User: What surface of the target does this minibinder cover? The target is [ribosomal protein bS18]-alanine N-acetyltransferase from Bacillota, and the binder has 79 residues.

Target sequence: MMKIIIRPMEQGDIDDIVKVENNSFSTPWSREAFTKELSNPMALYLCVVYEEHVIGYAGLWKIYDEGHITNVAILSTFRGHGISKLLMKDMIEMSIENNINRLTLEVRESNLVALNLYTKLGFENCGKRPKYYSNPTEDAIIMWKELGNEAS

Starting binder: DKNYEPFSLSATFNVNGELKPFQLSVEPEEIDEEIYKLAQELVEVKGELEDSKDHPDKFNNYFHRFERIYERIQELLAQ

Structure prediction before any mutation:
């Protein structure tokens, strides 16, 4: 069994986060962008740690009572092990603890794996943003999840 | 009851070749704690948009965040 820890992102994580970011995106955020993000009171970020190394992260901006997911990234060599599902479940739990009533995200229309995962987690397709992504140009699917049904 | 400063914001963004203007003015008596917090968030996101013009995916992400905050303020003002 792969043992991972999911915990809040910290300043000491930024070097590993940049490596995850560069592995995951053709237009990665800079170190300075992540440093600024850690200081942003709207931002809530989680890291996935495996054997003392960060191998993934996810984050959101809390806007009023909504969580707007910014990024979800797992190092390519660690994909296919259900880590994204665990990370998203922890994102949902964190959101509820922070009085967030609904989550939203954008995902490439062609990313059927992510679309299927988010659908299984209770996200629903609510429309499209034309030409939202670049390199290559692609529409985004807008998805929303209401969190009231997740509370115990 | 609260002693808030008046809030004003004017911005125009180029989103995929389309100019999208935004204008907001809120008088002190219209501002409560929720609108005040959203106004501070709106200013911060505007700054991120200005810093992101050479990074299209980041710009689009921030623009939709800006747009949602702006819409929420307008909803609260209409109550």
């Amino acid at each position: 069994m792969m043992k991972i820890i999911i915990r809040p992102m910290e300043q000491g994580d930024i070097d590993d986060i940049v490596k995850v970011e560069n592995n995951s995106f053709s237009t990665p955020w800079s170190r300075e962008a992540f440093t600024k993000e850690l200081s942003n009171p709207m931002a809530l970020y989680l890291c996935v740690v495996y054997e003392e190394h960060v191998i993934g992260y996810a984050g959101l901006w809390k806007i009023y009572d909504e969580g707007h997911i910014t990024n979800v990234a797992i190092l390519s060599t660690f994909r296919g092990h259900g880590i994204s599902k665990l990370l998203m479940k922890d994102m949902i739990e964190m959101s509820i603890e922070n009085n967030i009533n609904r989550l939203t995200l954008e995902v490439r229309e062609s990313n059927l794996v992510a679309l299927n995962l988010y659908t299984k987690l209770g996200f629903e397709n609510c429309g499209k943003r034309p030409k939202y992504y670049s390199n290559p140009t692609e529409d985004a699917i807008i998805m929303w999840k209401e969190l009231g049904n997740e509370a115990s | 009851d609260k002693n808030y400063e008046p809030f004003s914001l004017s911005a125009t963004f180029n989103v995929n070749g389309e100019l999208k203007p935004f204008q907001l003015s809120v008088e002190p008596e219209e501002i409560d704690e929720e609108i005040y917090k959203l106004a501070q968030e709106l200013v911060e996101v505007k700054g991120e948009l200005e810093d992101s013009k050479d990074h299209p995916d980041k710009f689009n992400n921030y623009f939709h965040r800006f747009e949602r905050i702006y819409e929420r303020i307008q909803e609260l003002l209409a109550q």

Expert: Two binder helices cover a surface of strands, bearing the target's Trp61, Ile63 and His68, and loops, bearing its Met42, Tyr64 and Tyr132. A target helix contributes Lys36. All structures and outcomes here are computed predictions, with no binding measured. Each mutant is compared with the reference, meaning the best design so far.

User: What does N60F do?

Expert: Asn60, on binder helix 2, rests against target Tyr132 and hydrogen bonds to its backbone. The substitution is computed to be unfavorable. The mutant has no reliable placement on the target, perhaps because phenylalanine is bulkier and its side chain cannot make that bond.

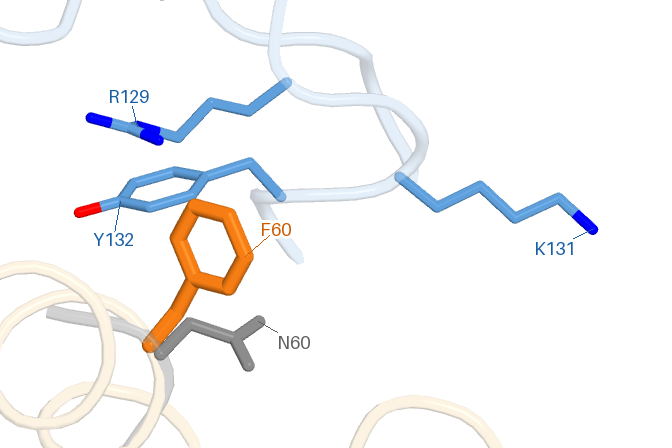
N60F laid onto the reference pose, with the old side chain gray, the new one orange, and target Arg129, Lys131 and Tyr132 blue. Here and below, any dashes link polar atoms that lie close in one sampled model; a bond that most other predictions lack is treated as absent in the text.

User: And D57E?

Expert: Asp57, also on binder helix 2, touches target Tyr133 and hydrogen bonds to both the side chain and backbone of target Ser134. Predicted binding is weaker with glutamate, and no dependable pose emerges. Since the charge is unchanged, the extra methylene probably spoils the bonding geometry.

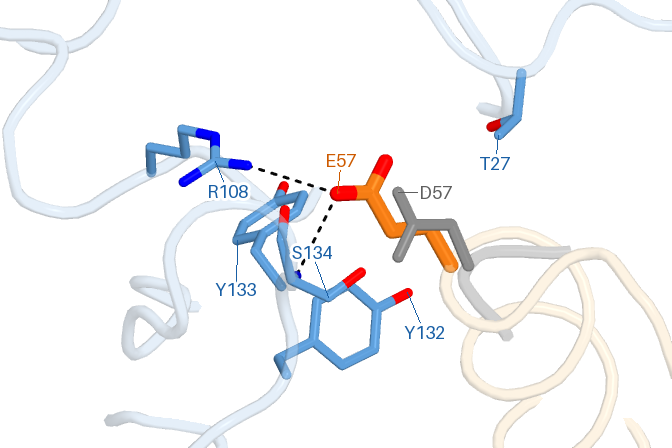
D57E with target Thr27, Arg108, Tyr133 and Ser134.

User: How does L38F fare?

Expert: Leu38, on binder helix 1, only grazes target Tyr64. The mutant is about level by the score, so leucine stays. Phenylalanine lies against target Ile63 and Tyr64, but binder Glu48 loses its salt bridge to target Lys36, which may cancel the gain.

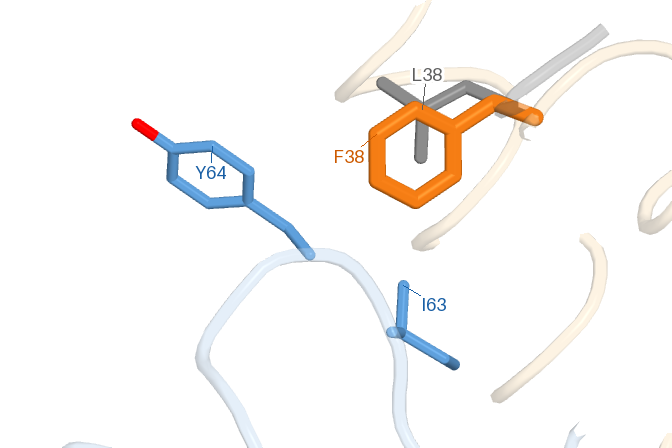
L38F beside target Ile63 and Tyr64.

User: What about H64W?

Expert: His64 of binder helix 2 contacts target Arg129 and Tyr132, hydrogen bonding to the arginine. Predicted binding is essentially unchanged, and histidine remains. Tryptophan touches both residues without the hydrogen bond, while binder Asp51 loses its salt bridge to target Lys36. Either those bonds matter little or the larger ring compensates.

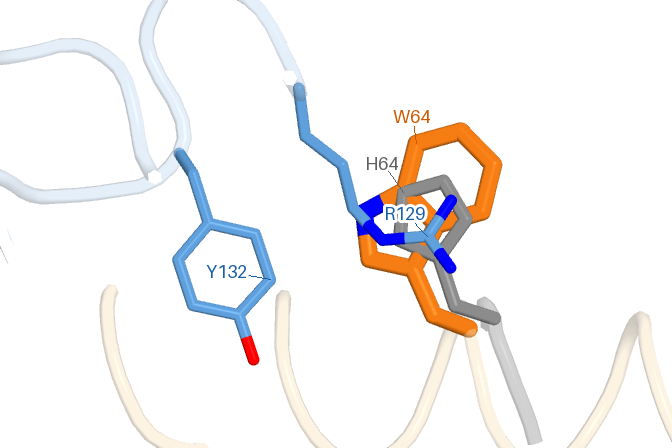
H64W beside target Arg129 and Tyr132.

User: What happens with E34Y?

Expert: Glu34, on binder helix 1, leans on target Tyr64. Tyrosine is disfavored by the calculation. The binder can no longer be placed with confidence, and the old contact does not explain why.

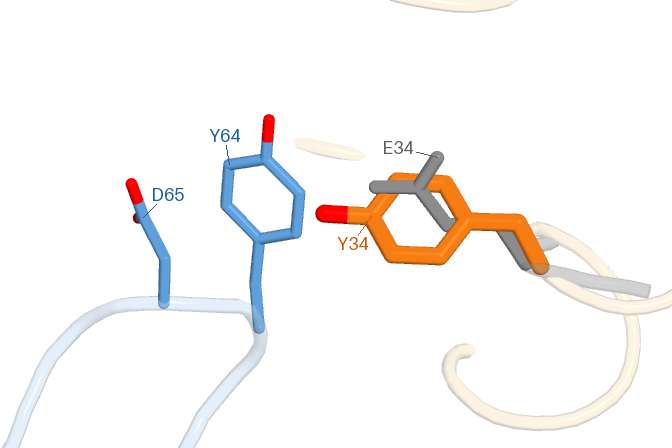
E34Y laid onto the reference pose, near target Tyr64 and Asp65.

User: And E41H?

Expert: Glu41, on binder helix 1, sits against target Met42. The mutant is superior by the score and becomes the reference. Histidine keeps that contact, and binder Tyr62 now reaches target Trp29. A largely neutral ring plausibly suits the nonpolar methionine better than a carboxylate does.

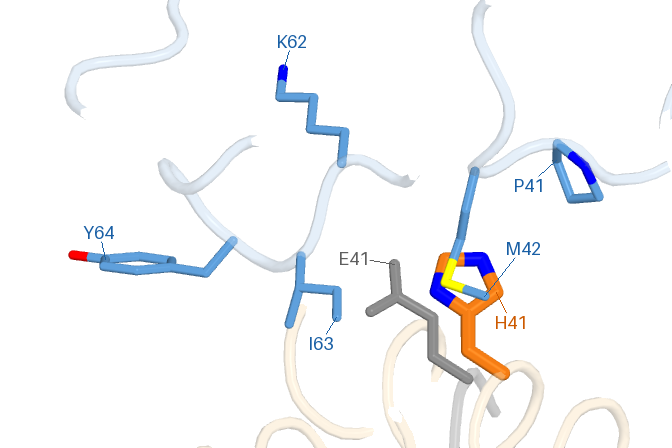
E41H with target Pro41, Met42, Ile63 and Tyr64.

User: How does N60R compare?

Expert: Binder Asn60 meets target Tyr132 through packing and a backbone hydrogen bond. Arginine is computed to be unfavorable, leaving the pose uncertain. It can donate hydrogen bonds, so its setback, together with phenylalanine's, suggests that this position needs a short side chain as well as a polar one.

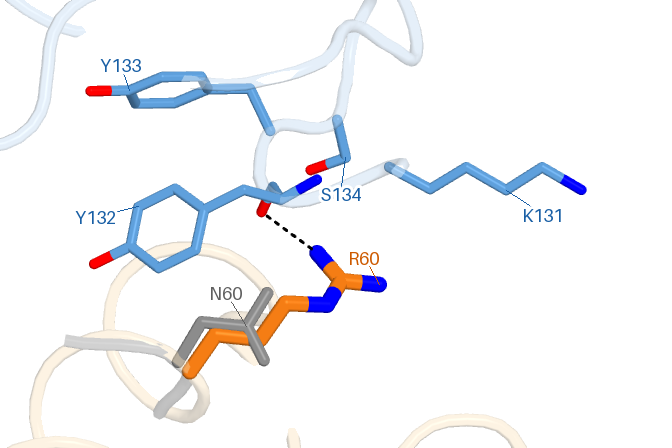
N60R alongside target Lys131, Tyr132, Tyr133 and Ser134.

User: What does H41G do?

Expert: Binder His41 lies against target Met42. With glycine, predicted binding is weaker, so histidine stays. The methionine contact nearly vanishes, and binder Arg65 and Arg72 lose their packing against target Ile63 and Tyr64, respectively. Covering the methionine seems to matter, and flexible glycine may also loosen the helix.

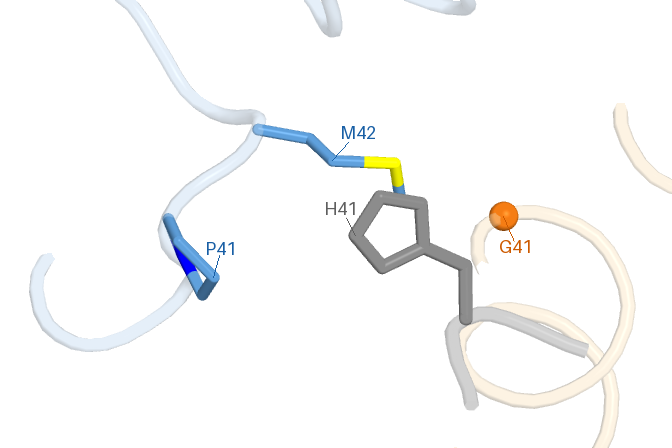
H41G near target Pro41 and Met42.

User: What about D51A?

Expert: Asp51, on binder helix 1, forms a salt bridge with target Lys36. The substitution is computed to be roughly neutral and is not kept. Alanine makes no lasting target contact, and binder Tyr62 loses a hydrogen bond to target Glu37. The bridge appears dispensable, as ion pairs often are when water competes for them.

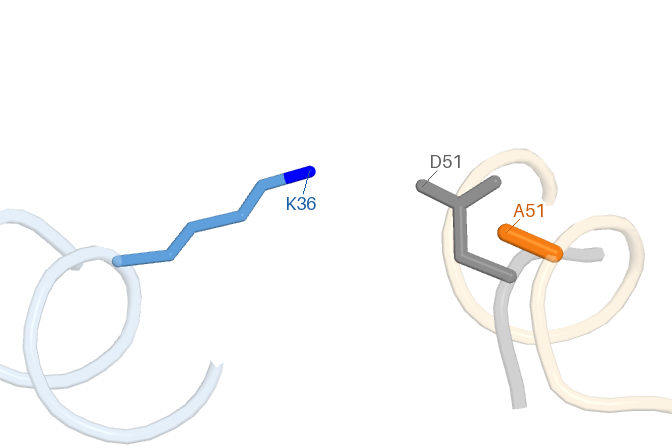
D51A with target Lys36.

User: And D57M?

Expert: Binder Asp57 touches target Tyr133 and hydrogen bonds to target Ser134. Methionine is strongly disfavored by the calculation, which finds no trustworthy pose. Like glutamate it is longer than aspartate, but it also lacks the carboxylate, which may explain the heavier penalty.

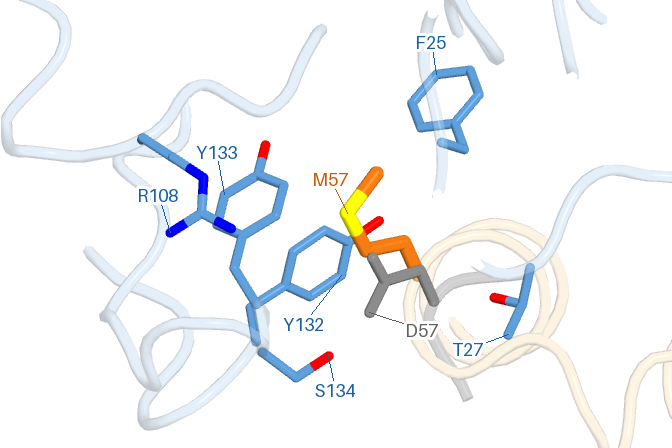
D57M among target Phe25, Thr27, Arg108, Tyr133 and Ser134.

User: How does K58Q fare?

Expert: Lys58, on binder helix 2, rests on target Trp29. Predicted binding is much stronger, and this mutant becomes the reference. Glutamine keeps the tryptophan contact and adds a hydrogen bond to the backbone of target Ser30. Binder Pro56, Asp57 and Asn61 gain contacts with target Ser134, Thr27 and Trp29, respectively, although binder Tyr62 loses its bond to target Glu37. The shorter, neutral amide probably lets this end of the helix settle against both target loops.

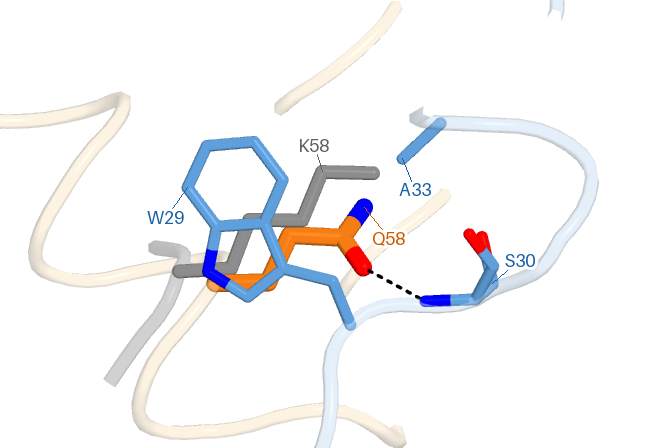
K58Q with target Trp29, Ser30 and Ala33.

User: What happens with R65W?

Expert: Arg65, on binder helix 2, contacts the target's Trp61, hydrogen bonds to its His68 and forms a salt bridge with its Glu106, though the target's positive Arg129 is close by. The mutant is far inferior by the score and has no convincing placement. Tryptophan cannot pair with the glutamate's charge, and its rigid rings may not fit where a flexible chain does.

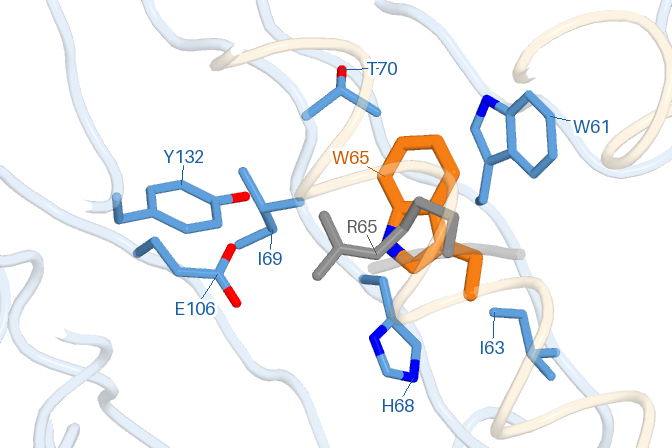
R65W among target Trp61, Ile63, His68 and Glu106.

User: And V45T?

Expert: Val45, on binder helix 1, sits against target Trp61. Threonine is favored by the calculation and is carried forward. It preserves that contact, while binder Tyr62 regains its hydrogen bond to target Glu37. Threonine is close to valine in shape, so its hydroxyl may suit the partly polar surroundings without disturbing the packing.

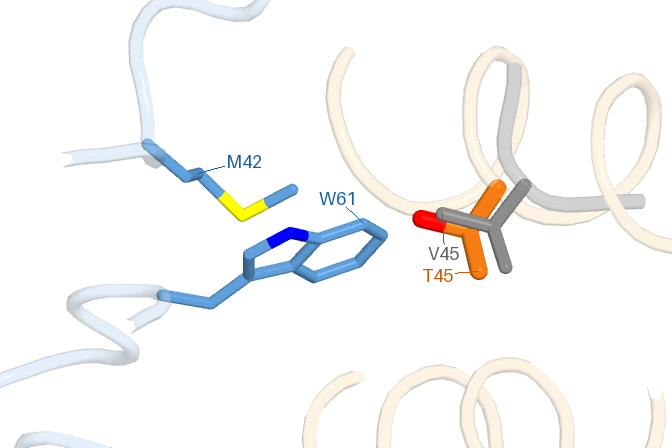
V45T beside target Met42 and Trp61.

User: What does D57E do in this reference?

Expert: Binder Asp57 now hydrogen bonds to target Thr27 as well as Ser134, and touches target Thr27 and Tyr133. Glutamate is again computed to be unfavorable. It keeps the threonine and tyrosine contacts and gains a salt bridge to target Arg108, but the bonds to the serine disappear, as does binder Pro56's contact with it. Apparently a new charge pair cannot repay the loss of a close fit to that loop.

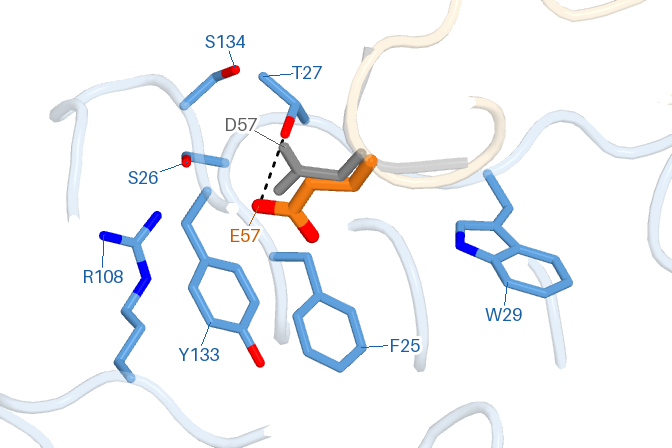
D57E among target Thr27, Arg108, Tyr133 and Ser134.

User: How does R72I compare?

Expert: Arg72, on binder helix 2, lies along target Tyr64 and hydrogen bonds to it. The substitution is computed to be favorable, giving a new reference. Isoleucine keeps only the packing, and binder Leu76 joins it on the tyrosine. Binder Tyr62 loses its bond to target Glu37, and binder Arg68 its contact with target Ile63. Nonpolar cover for the tyrosine ring seems to outweigh those losses.

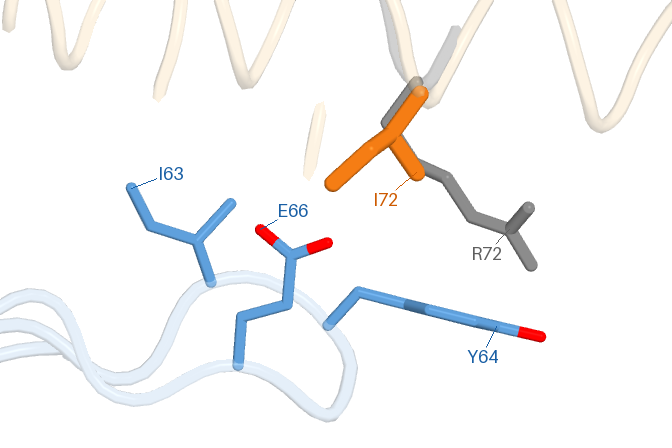
R72I with target Ile63, Tyr64 and Glu66.

User: What about H64A?

Expert: Binder His64 still touches target Tyr132 and both contacts and hydrogen bonds to target Arg129. Predicted binding is about the same, so the reference stands. Alanine retains only packing against the arginine. With both small and large replacements tolerated, this side chain probably contributes little.

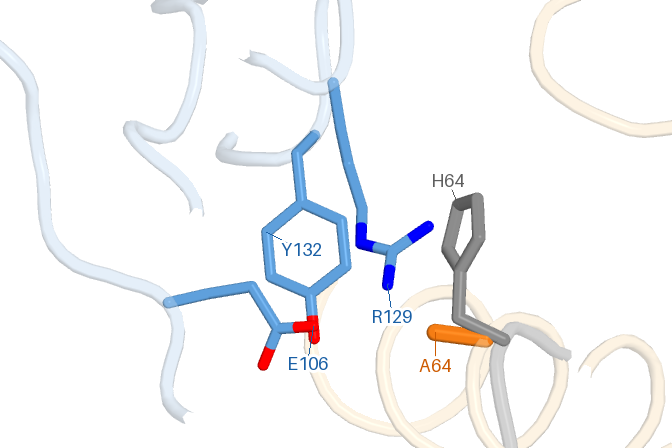
H64A near target Glu106, Arg129 and Tyr132.

User: Which design comes out best overall?

Expert: The one carrying E41H, V45T, K58Q and R72I. It is far superior to the start by the score, and its interface is predicted with confidence.

Final binder: DKNYEPFSLSATFNVNGELKPFQLSVEPEEIDEEIYKLAQHLVETKGELEDSKDHPDQFNNYFHRFERIYEIIQELLAQ

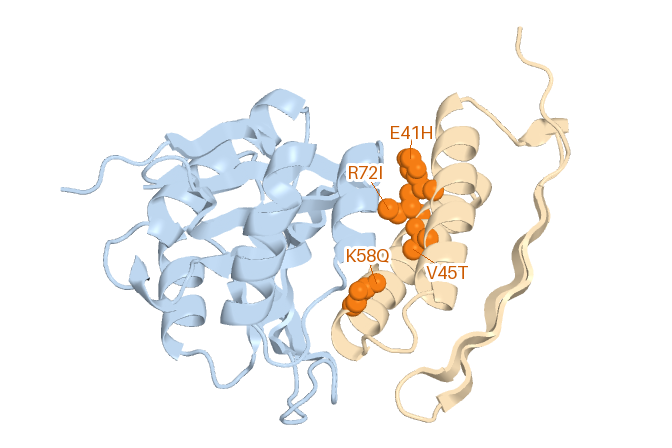
The final complex, with the target pale blue, the binder pale orange and the side chains that differ from the start as orange spheres.

User: So what does this target want from a binder?

Expert: The predictions favor closely fitted polar side chains on binder helix 2. Asp57, Gln58 and Asn60 hydrogen bond to the target's loop backbone at Ser134, Ser30 and Tyr132, respectively, while binder Arg65 engages target His68 and Glu106. Further along that helix, they favor nonpolar Ile72, accompanied by Leu76, against target Tyr64. On binder helix 1, they prefer histidine at position 41 over target Met42, and compact threonine at 45 against target Trp61.

Binder positions 38, 51 and 64 tolerate the replacements tried, so a visible contact need not be an important one. The predictions argue against lengthening the binder's Asp57 or Asn60, even when charge or polarity is kept, and against tryptophan at 65, glycine at 41 or tyrosine at 34.